Client: A lone histidine sits in a loop beside the helices of the site on our target, a bacterial HPr family phosphocarrier protein. What does a minibinder need to fit there?

The target sequence is: MDKGTSISLPRSWRGEVKREEGKEERIEERRLTIKNKLGLHARAANMIVRVANRYEADITVEKDGIEANGKSIMGLLMLAAGKGSKIVVRARGQDAKEAVEELSELIEGKFGEE

The starting binder, 90 residues long, is: MNVLEFFESLDDDEDMNAASTLLITFYKYVLKNEPISEKEMLKLLKKATKETEKKYKKKKKIIKQYKKLLEKIVKKSGGNRKEFYYYLEQ

The two are predicted to dock like this:
Amino acid sequence: MDKGTSISLPRSWRGEVKREEGKEERIEERRLTIKNKLGLHARAANMIVRVANRYEADITVEKDGIEANGKSIMGLLMLAAGKGSKIVVRARGQDAKEAVEELSELIEGKFGEE
Amino acid sequence: MNVLEFFESLDDDEDMNAASTLLITFYKYVLKNEPISEKEMLKLLKKATKETEKKYKKKKKIIKQYKKLLEKIVKKSGGNRKEFYYYLEQ
Repeated sequence: MDKGTSISLPRSWRGEVKREEGKEERIEERRLTIKNKLGLHARAANMIVRVANRYEADITVEKDGIEANGKSIMGLLMLAAGKGSKIVVRARGQDAKEAVEELSELIEGKFGEE
Repeated sequence: MNVLEFFESLDDDEDMNAASTLLITFYKYVLKNEPISEKEMLKLLKKATKETEKKYKKKKKIIKQYKKLLEKIVKKSGGNRKEFYYYLEQ
């Protein structure tokens, strides 16, 4: 069926959230809307990856049930998130809150674009 | 040079759009056609390059530059799709 698996991202491009035993794991998520004219194109995706790479947290961006690794430019590009797209940013790790806050600011600030 | 480093070298939005369009177009052809050889993958890359150049007529130079990077990755993978995905991220 084309509904569930017609185009699948490689595993390294998909988000996976790992749980470490014996540690308090913070899981943060934020629902956001893409607001810039060009959407999640190459420059915007690169900016997300650069922010995400500053954090230890595992980071995912989801659109329409498809999860992408927030540290994978290819994963983000394949979401094809245009203006108006609803996405969910999730982070898991000790710095998850800070990661989600900075990514939210980036996205809500329209990647510094119109 | 990996994919991220290539995009970091670009400072023009249309250059970034052209390069990413080539990559996305090529990747979709690989998924749809399921090539099993280097020759088949390079044929799909040539097709994706031509389509991208039609869309970004003023960006043929950057598109060809990125095509050469993708060609190296295809050749390093020996035409194996799983190896291609792996090397694309390196």

Consultant: Every structure and binding effect I describe is predicted by computation, not measured at the bench. Each candidate makes substitutions in the baseline, meaning the best binder so far.

Client: Take phenylalanine 7 to leucine, isoleucine 24 to methionine and tyrosine 27 to threonine.

Consultant: These lie in the binder's first two helices, and their contacts are unknown because the starting design has no reliable placement on the target. The candidate ranks lower. It has no reliable placement either, so contacts cannot explain the drop.

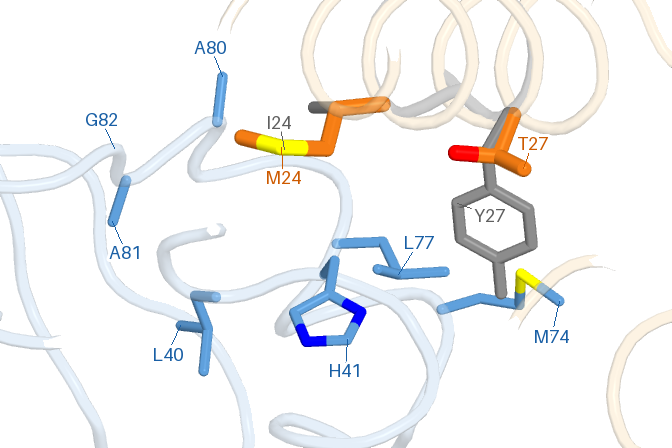
Tyrosine 27 to threonine and isoleucine 24 to methionine, with old side chains gray, new ones orange, and target residues including His41, Met74 and Leu77 blue. These views use one predicted model apiece and draw its polar contacts as dashes; the text goes by what most predictions agree on, which may be fewer bonds.

Client: What about leucine 4 to asparagine with tyrosine 27 to alanine?

Consultant: Again the old contacts are unknown. This pair ranks higher and becomes the baseline. The binder now settles into place, its Asn4 grazing the target's Ser72, Ile73 and Met74, and its Ala27 resting on target Met78. Either substitution could be responsible.

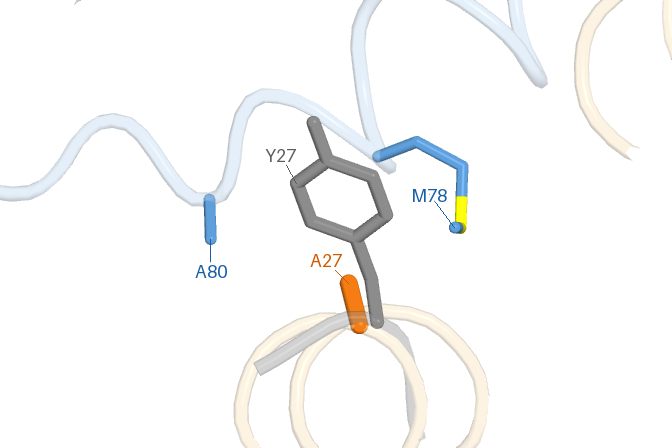
Tyrosine 27 to alanine, beside target Met78 and Ala80.

Client: And alanine 27 to histidine, alone?

Consultant: That alanine, in the second helix, lies against target Met78. Histidine ranks lower, so alanine stays. The placement becomes uncertain, perhaps because a polar ring is a poor partner for the greasy methionine side chain.

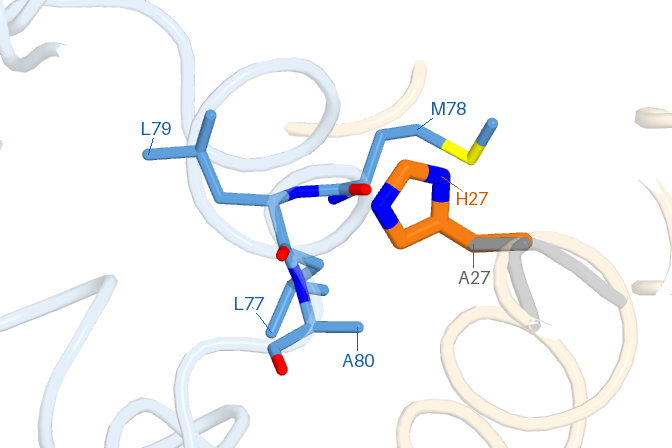
Alanine 27 to histidine, near target Leu77, Met78, Leu79 and Ala80.

Client: Suppose we combine serine 20 to alanine, phenylalanine 26 to leucine and alanine 27 to phenylalanine.

Consultant: Binder Ser20 sits against the target's Ala42 and Leu77, position 26 has no lasting contact, and position 27 meets target Met78. The combination ranks higher, and all three are kept. The binder adopts a different orientation, with Phe27 spanning target Met74 and Met78, Ala20 only brushing serine's former partners, and Leu26 still unengaged. Covering both methionines may help, but that effect is not isolated.

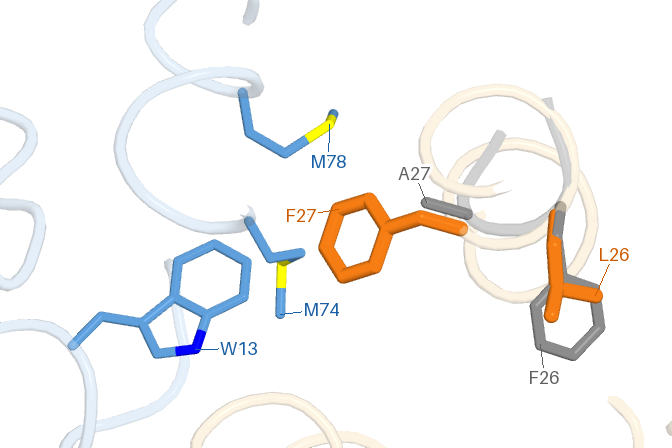
Alanine 27 to phenylalanine and phenylalanine 26 to leucine, with target Trp13, Met74 and Met78.

Client: How about aspartate 13 to tyrosine and isoleucine 24 to leucine?

Consultant: Binder Asp13 skims target Arg43, while Ile24 leans on target Met78. This ranks lower than the baseline, and no clear docking position emerges. Leucine is as oily as isoleucine but branches differently, so shape may matter, though the bulky tyrosine could equally be at fault.

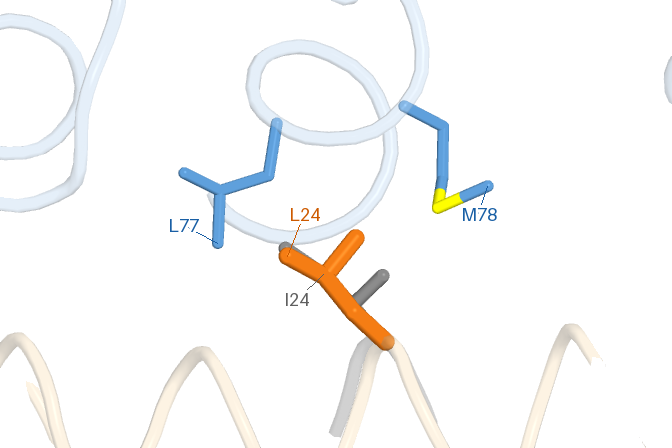
Isoleucine 24 to leucine, beside target Leu77 and Met78.

Client: What happens with phenylalanine 7 to aspartate and leucine 31 to glycine?

Consultant: Binder Phe7 covers target Ile73 and hydrogen-bonds through its backbone to target Asn46. Binder Leu31 just reaches the target's Ile7. The candidate ranks far lower, with no dependable placement. Aspartate probably puts a charge against a nonpolar surface, and glycine may loosen the second helix.

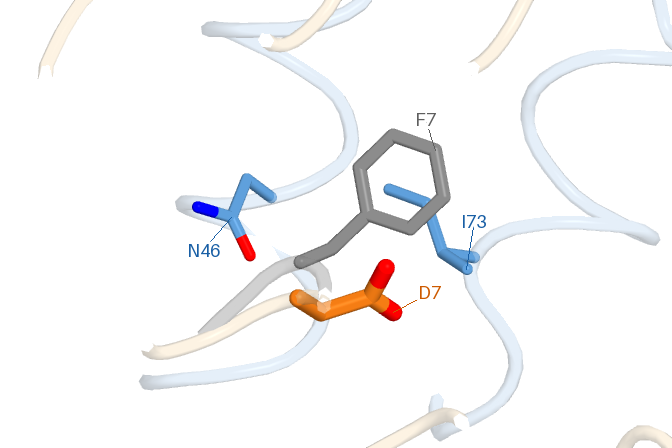
Phenylalanine 7 to aspartate, with target Asn46 and Ile73.

Client: And glutamate 8 to phenylalanine?

Consultant: Glu8, in the binder's first helix, offers only a hydrogen bond from its backbone to target Arg50. Phenylalanine ranks higher and joins the baseline. The binder shifts, keeping that bond while laying the ring against the target's Asn46, Val49 and Arg50. This lone substitution earns the credit, probably by burying the valine and the hydrocarbon stretch of the arginine.

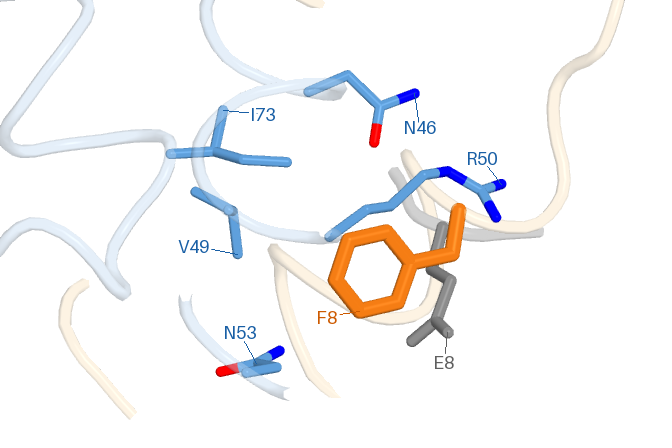
Glutamate 8 to phenylalanine, among target Asn46, Val49, Arg50, Asn53 and Ile73.

Client: Consider aspartate 13 to glutamine with leucine 23 to isoleucine.

Consultant: Binder Asp13 has its faint contact with target Arg43, and Leu23 presses on target Met74. Together the substitutions rank far lower, leaving the binder's position unresolved. Isoleucine branches next to the backbone, which may suit both the helix and the methionine less well, but this pair cannot establish that.

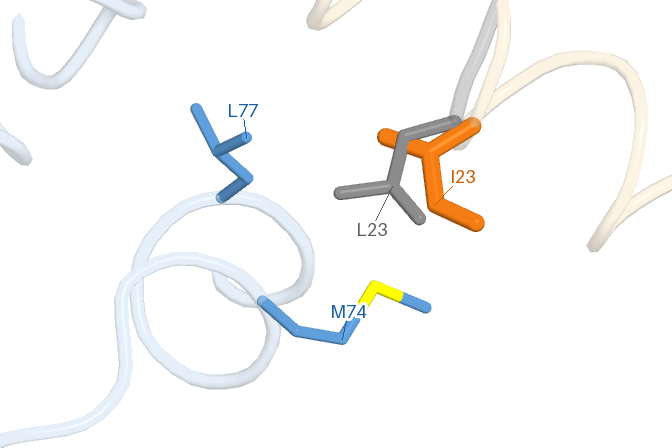
Leucine 23 to isoleucine, near target Met74 and Leu77.

Client: What of asparagine 4 to methionine and phenylalanine 7 to arginine?

Consultant: In this baseline, Asn4 hydrogen-bonds to the target backbone at Lys71 and Ile73, while Phe7 engages target Ile73 and Asn46. The result ranks far lower. No trustworthy arrangement appears, plausibly because methionine cannot reproduce the amide's bonds and arginine brings charge to an oily contact.

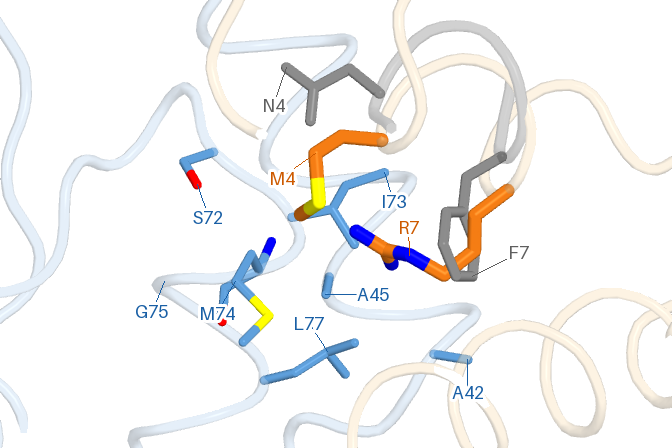
Asparagine 4 to methionine and phenylalanine 7 to arginine, with target residues including Ser72, Ile73 and Met74.

Client: Try asparagine 4 to isoleucine, isoleucine 24 to valine and phenylalanine 27 to histidine.

Consultant: Binder Asn4 holds the target backbone, Ile24 meets target Met78, and Phe27 covers target Met74 and Met78. This trio ranks far lower and cannot be placed with confidence. Losing the amide, shortening a nonpolar side chain and adding a polar ring could each contribute.

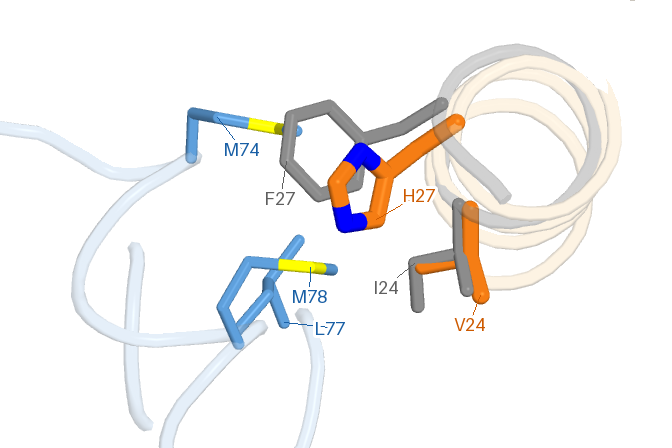
Phenylalanine 27 to histidine and isoleucine 24 to valine, with target Met74, Leu77 and Met78.

Client: How do asparagine 4 to leucine and phenylalanine 8 to glutamate fare?

Consultant: Binder Asn4 bonds to target Lys71 and Ile73, and Phe8 lies across target Asn46, Val49 and Arg50. Restoring both starting residues ranks far lower. The docking becomes uncertain, suggesting that the first helix has lost its anchoring.

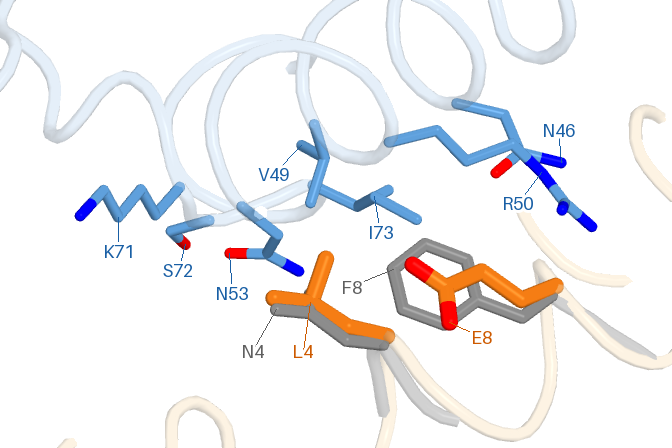
Phenylalanine 8 to glutamate and asparagine 4 to leucine, with target residues including Val49, Arg50, Lys71 and Ile73.

Client: And phenylalanine 8 to glutamate with leucine 88 to alanine?

Consultant: Binder Phe8 covers that same patch, while Leu88, in the fifth helix, rests on target Met74. Here too the candidate ranks far lower, without a settled position. Glutamate has already proved the weaker choice at position 8, and trimming the leucine may add to the cost.

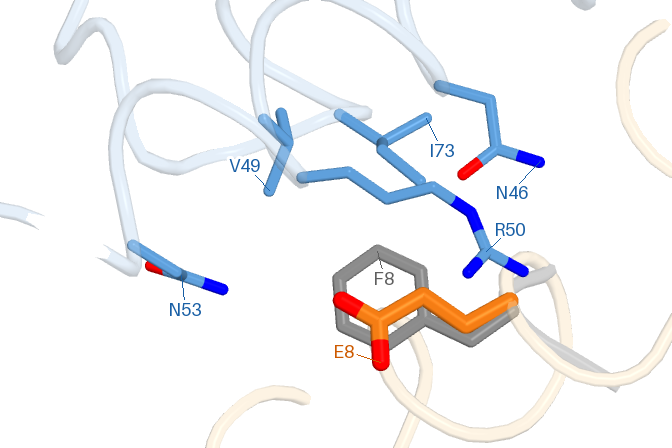
Phenylalanine 8 to glutamate, among target Asn46, Val49, Arg50, Asn53 and Ile73.

Client: What about aspartate 13 to glutamine with phenylalanine 27 to tyrosine?

Consultant: Binder Asp13 grazes target Arg43, and Phe27 spans target Met74 and Met78. The ranking is essentially level, so the baseline stands. Tyr27 keeps both methionine contacts, and Gln13 brushes the target's Leu38, His41 and Arg43. Since glutamine seems tolerated, leucine 23 to isoleucine looks the likelier culprit in its earlier pairing.

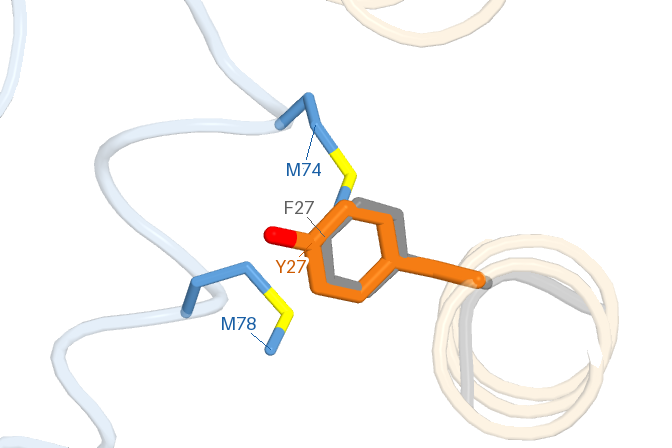
Phenylalanine 27 to tyrosine, beside target Met74 and Met78.

Client: Suppose we make phenylalanine 27 to alanine and leucine 42 to asparagine.

Consultant: Binder Phe27 lies on those two methionines, whereas Leu42, in the third helix, has no consistent target contact. The pair ranks higher, and both carry forward. Neither new residue holds a steady contact, but binder Lys28 now meets target Met78, and binder Glu89 meets target Met74. Removing the ring may give them room, although an indirect effect from position 42 is also possible.

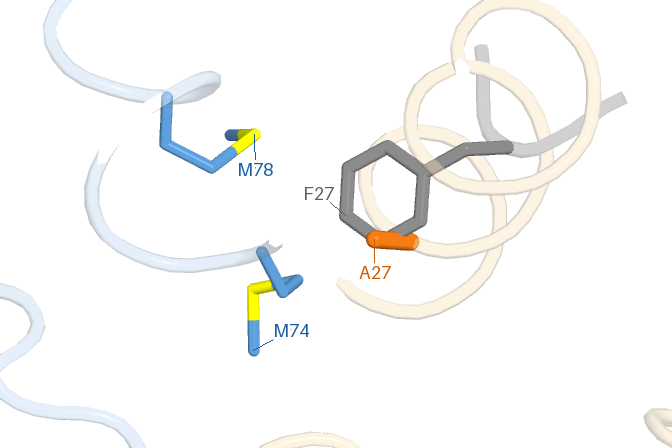
Phenylalanine 27 to alanine, beside target Met74 and Met78.

Client: Take asparagine 17 to glutamate, isoleucine 24 to phenylalanine and leucine 88 to alanine.

Consultant: Binder Asn17 lightly touches target His41 and Ala42, Ile24 nestles against target Leu77 and Met78, and Leu88 meets target Met74. The candidate ranks far lower, and its placement is unclear. A ring may crowd position 24 while alanine leaves a gap at 88, but the three effects are entangled.

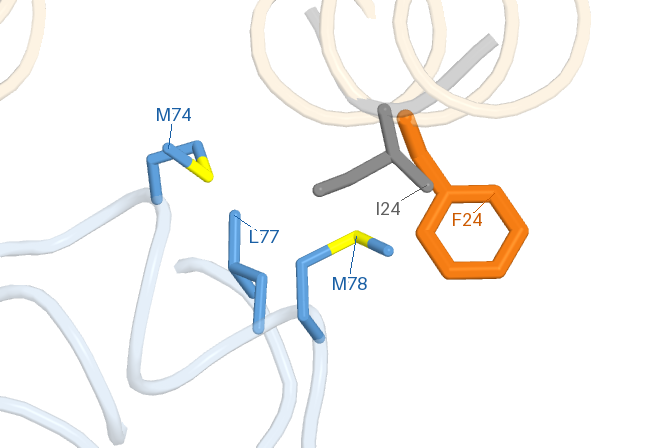
Isoleucine 24 to phenylalanine, near target Met74, Leu77 and Met78.

Client: What do asparagine 4 to leucine and phenylalanine 8 to glutamate do on this baseline?

Consultant: Binder Asn4 still bonds to the target backbone, and Phe8 still covers the patch around target Val49. Once more the pair ranks far lower. The binder shifts: Leu4 rests on target Ile73 without those bonds, Glu8 merely skims target Asn46, and Phe7 loses its bond to that asparagine. Binder Tyr85 picks up target Pro10, and Glu89 reaches target Trp13 and bonds to the backbone of target Met74, apparently too little compensation.

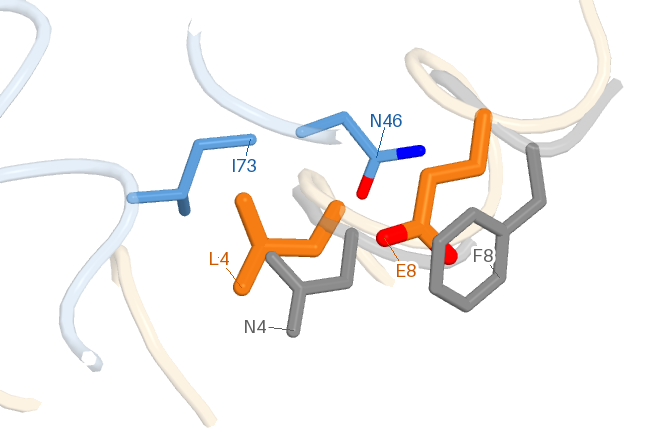
Phenylalanine 8 to glutamate and asparagine 4 to leucine, with target Asn46 and Ile73.

Client: And asparagine 4 to aspartate with phenylalanine 7 to asparagine?

Consultant: Both old residues engage target Ile73, with Asn4 also bonding to target Lys71 and Phe7 to target Asn46. This ranks far lower. The binder moves, neither replacement keeps a steady contact, and its Phe8 loses target Val49 and Arg50, though its Ala20 gains target Ala42 and Leu77 and its Leu23 also gains that leucine. Aspartate's side chain cannot donate hydrogen bonds as asparagine's does, which, with the missing ring, may release the first helix.

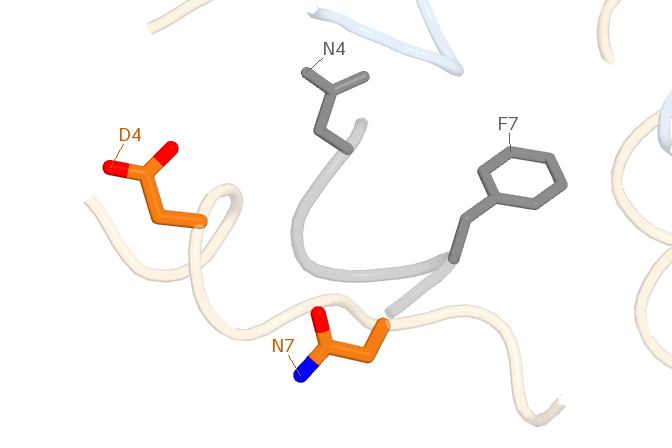
Asparagine 4 to aspartate and phenylalanine 7 to asparagine, with no target residue near enough to draw.

Client: How about asparagine 17 to glutamate with tyrosine 85 to methionine?

Consultant: Binder Asn17 only grazes target His41 and Ala42, as Tyr85 in the fifth helix does target Met74. The candidate ranks higher and becomes the baseline. Glu17 fits against both of its target neighbours, hydrogen-bonding to His41 and the backbone of Ala42. Met85 remains marginal, while the backbone of binder Glu89 gains a bond to target Ser72. Glutamate's longer reach is the likeliest explanation, though it is not isolated and does not rescue the earlier candidate altered at positions 24 and 88.

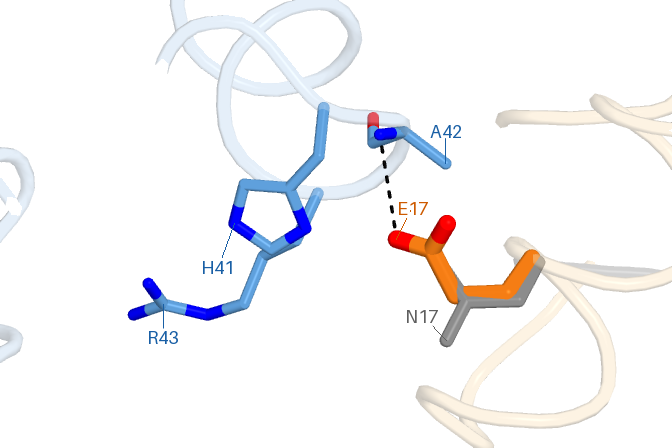
Asparagine 17 to glutamate, beside target His41, Ala42 and Arg43.

Client: Which design is best overall?

Consultant: That one, which ranks far higher than the start and has a confidently predicted interface. It carries Asn4, Phe8, Glu17, Ala20, Leu26, Ala27, Asn42 and Met85.

Its sequence is: MNVNEFFFSLDDDEDMEAAATLLITLAKYVLKNEPISEKEMNKLLKKATKETEKKYKKKKKIIKQYKKLLEKIVKKSGGNRKEFMYYLEQ

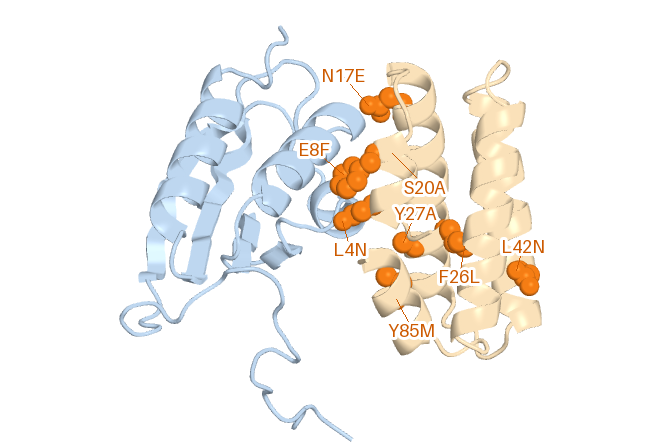
The whole final complex, with the target pale blue, the binder pale orange and side chains that differ from the start as orange spheres.

Client: So what does this target want from a binder?

Consultant: The predictions favor a first helix with asparagine at 4 to bond to the target backbone at Lys71 and Ile73, phenylalanine at 7 over target Ile73, and phenylalanine at 8 across target Asn46, Val49 and Arg50. Position 8 has the cleanest evidence.

In the second helix, they favor glutamate at 17 for target His41 and Ala42, with binder Met16 lying against target Arg43. The target's oily patch of Met74, Leu77 and Met78 takes the binder's aliphatic Leu23, Ile24 and Leu88, helped by its Lys28 and Glu89. Position 27 can stay small.

They argue against histidine at 27 and glutamate at 8. From combined substitutions, and so less surely, they also discourage replacing the asparagine at 4, putting polar or charged residues at 7, reshaping 23 or 24, and shortening 88.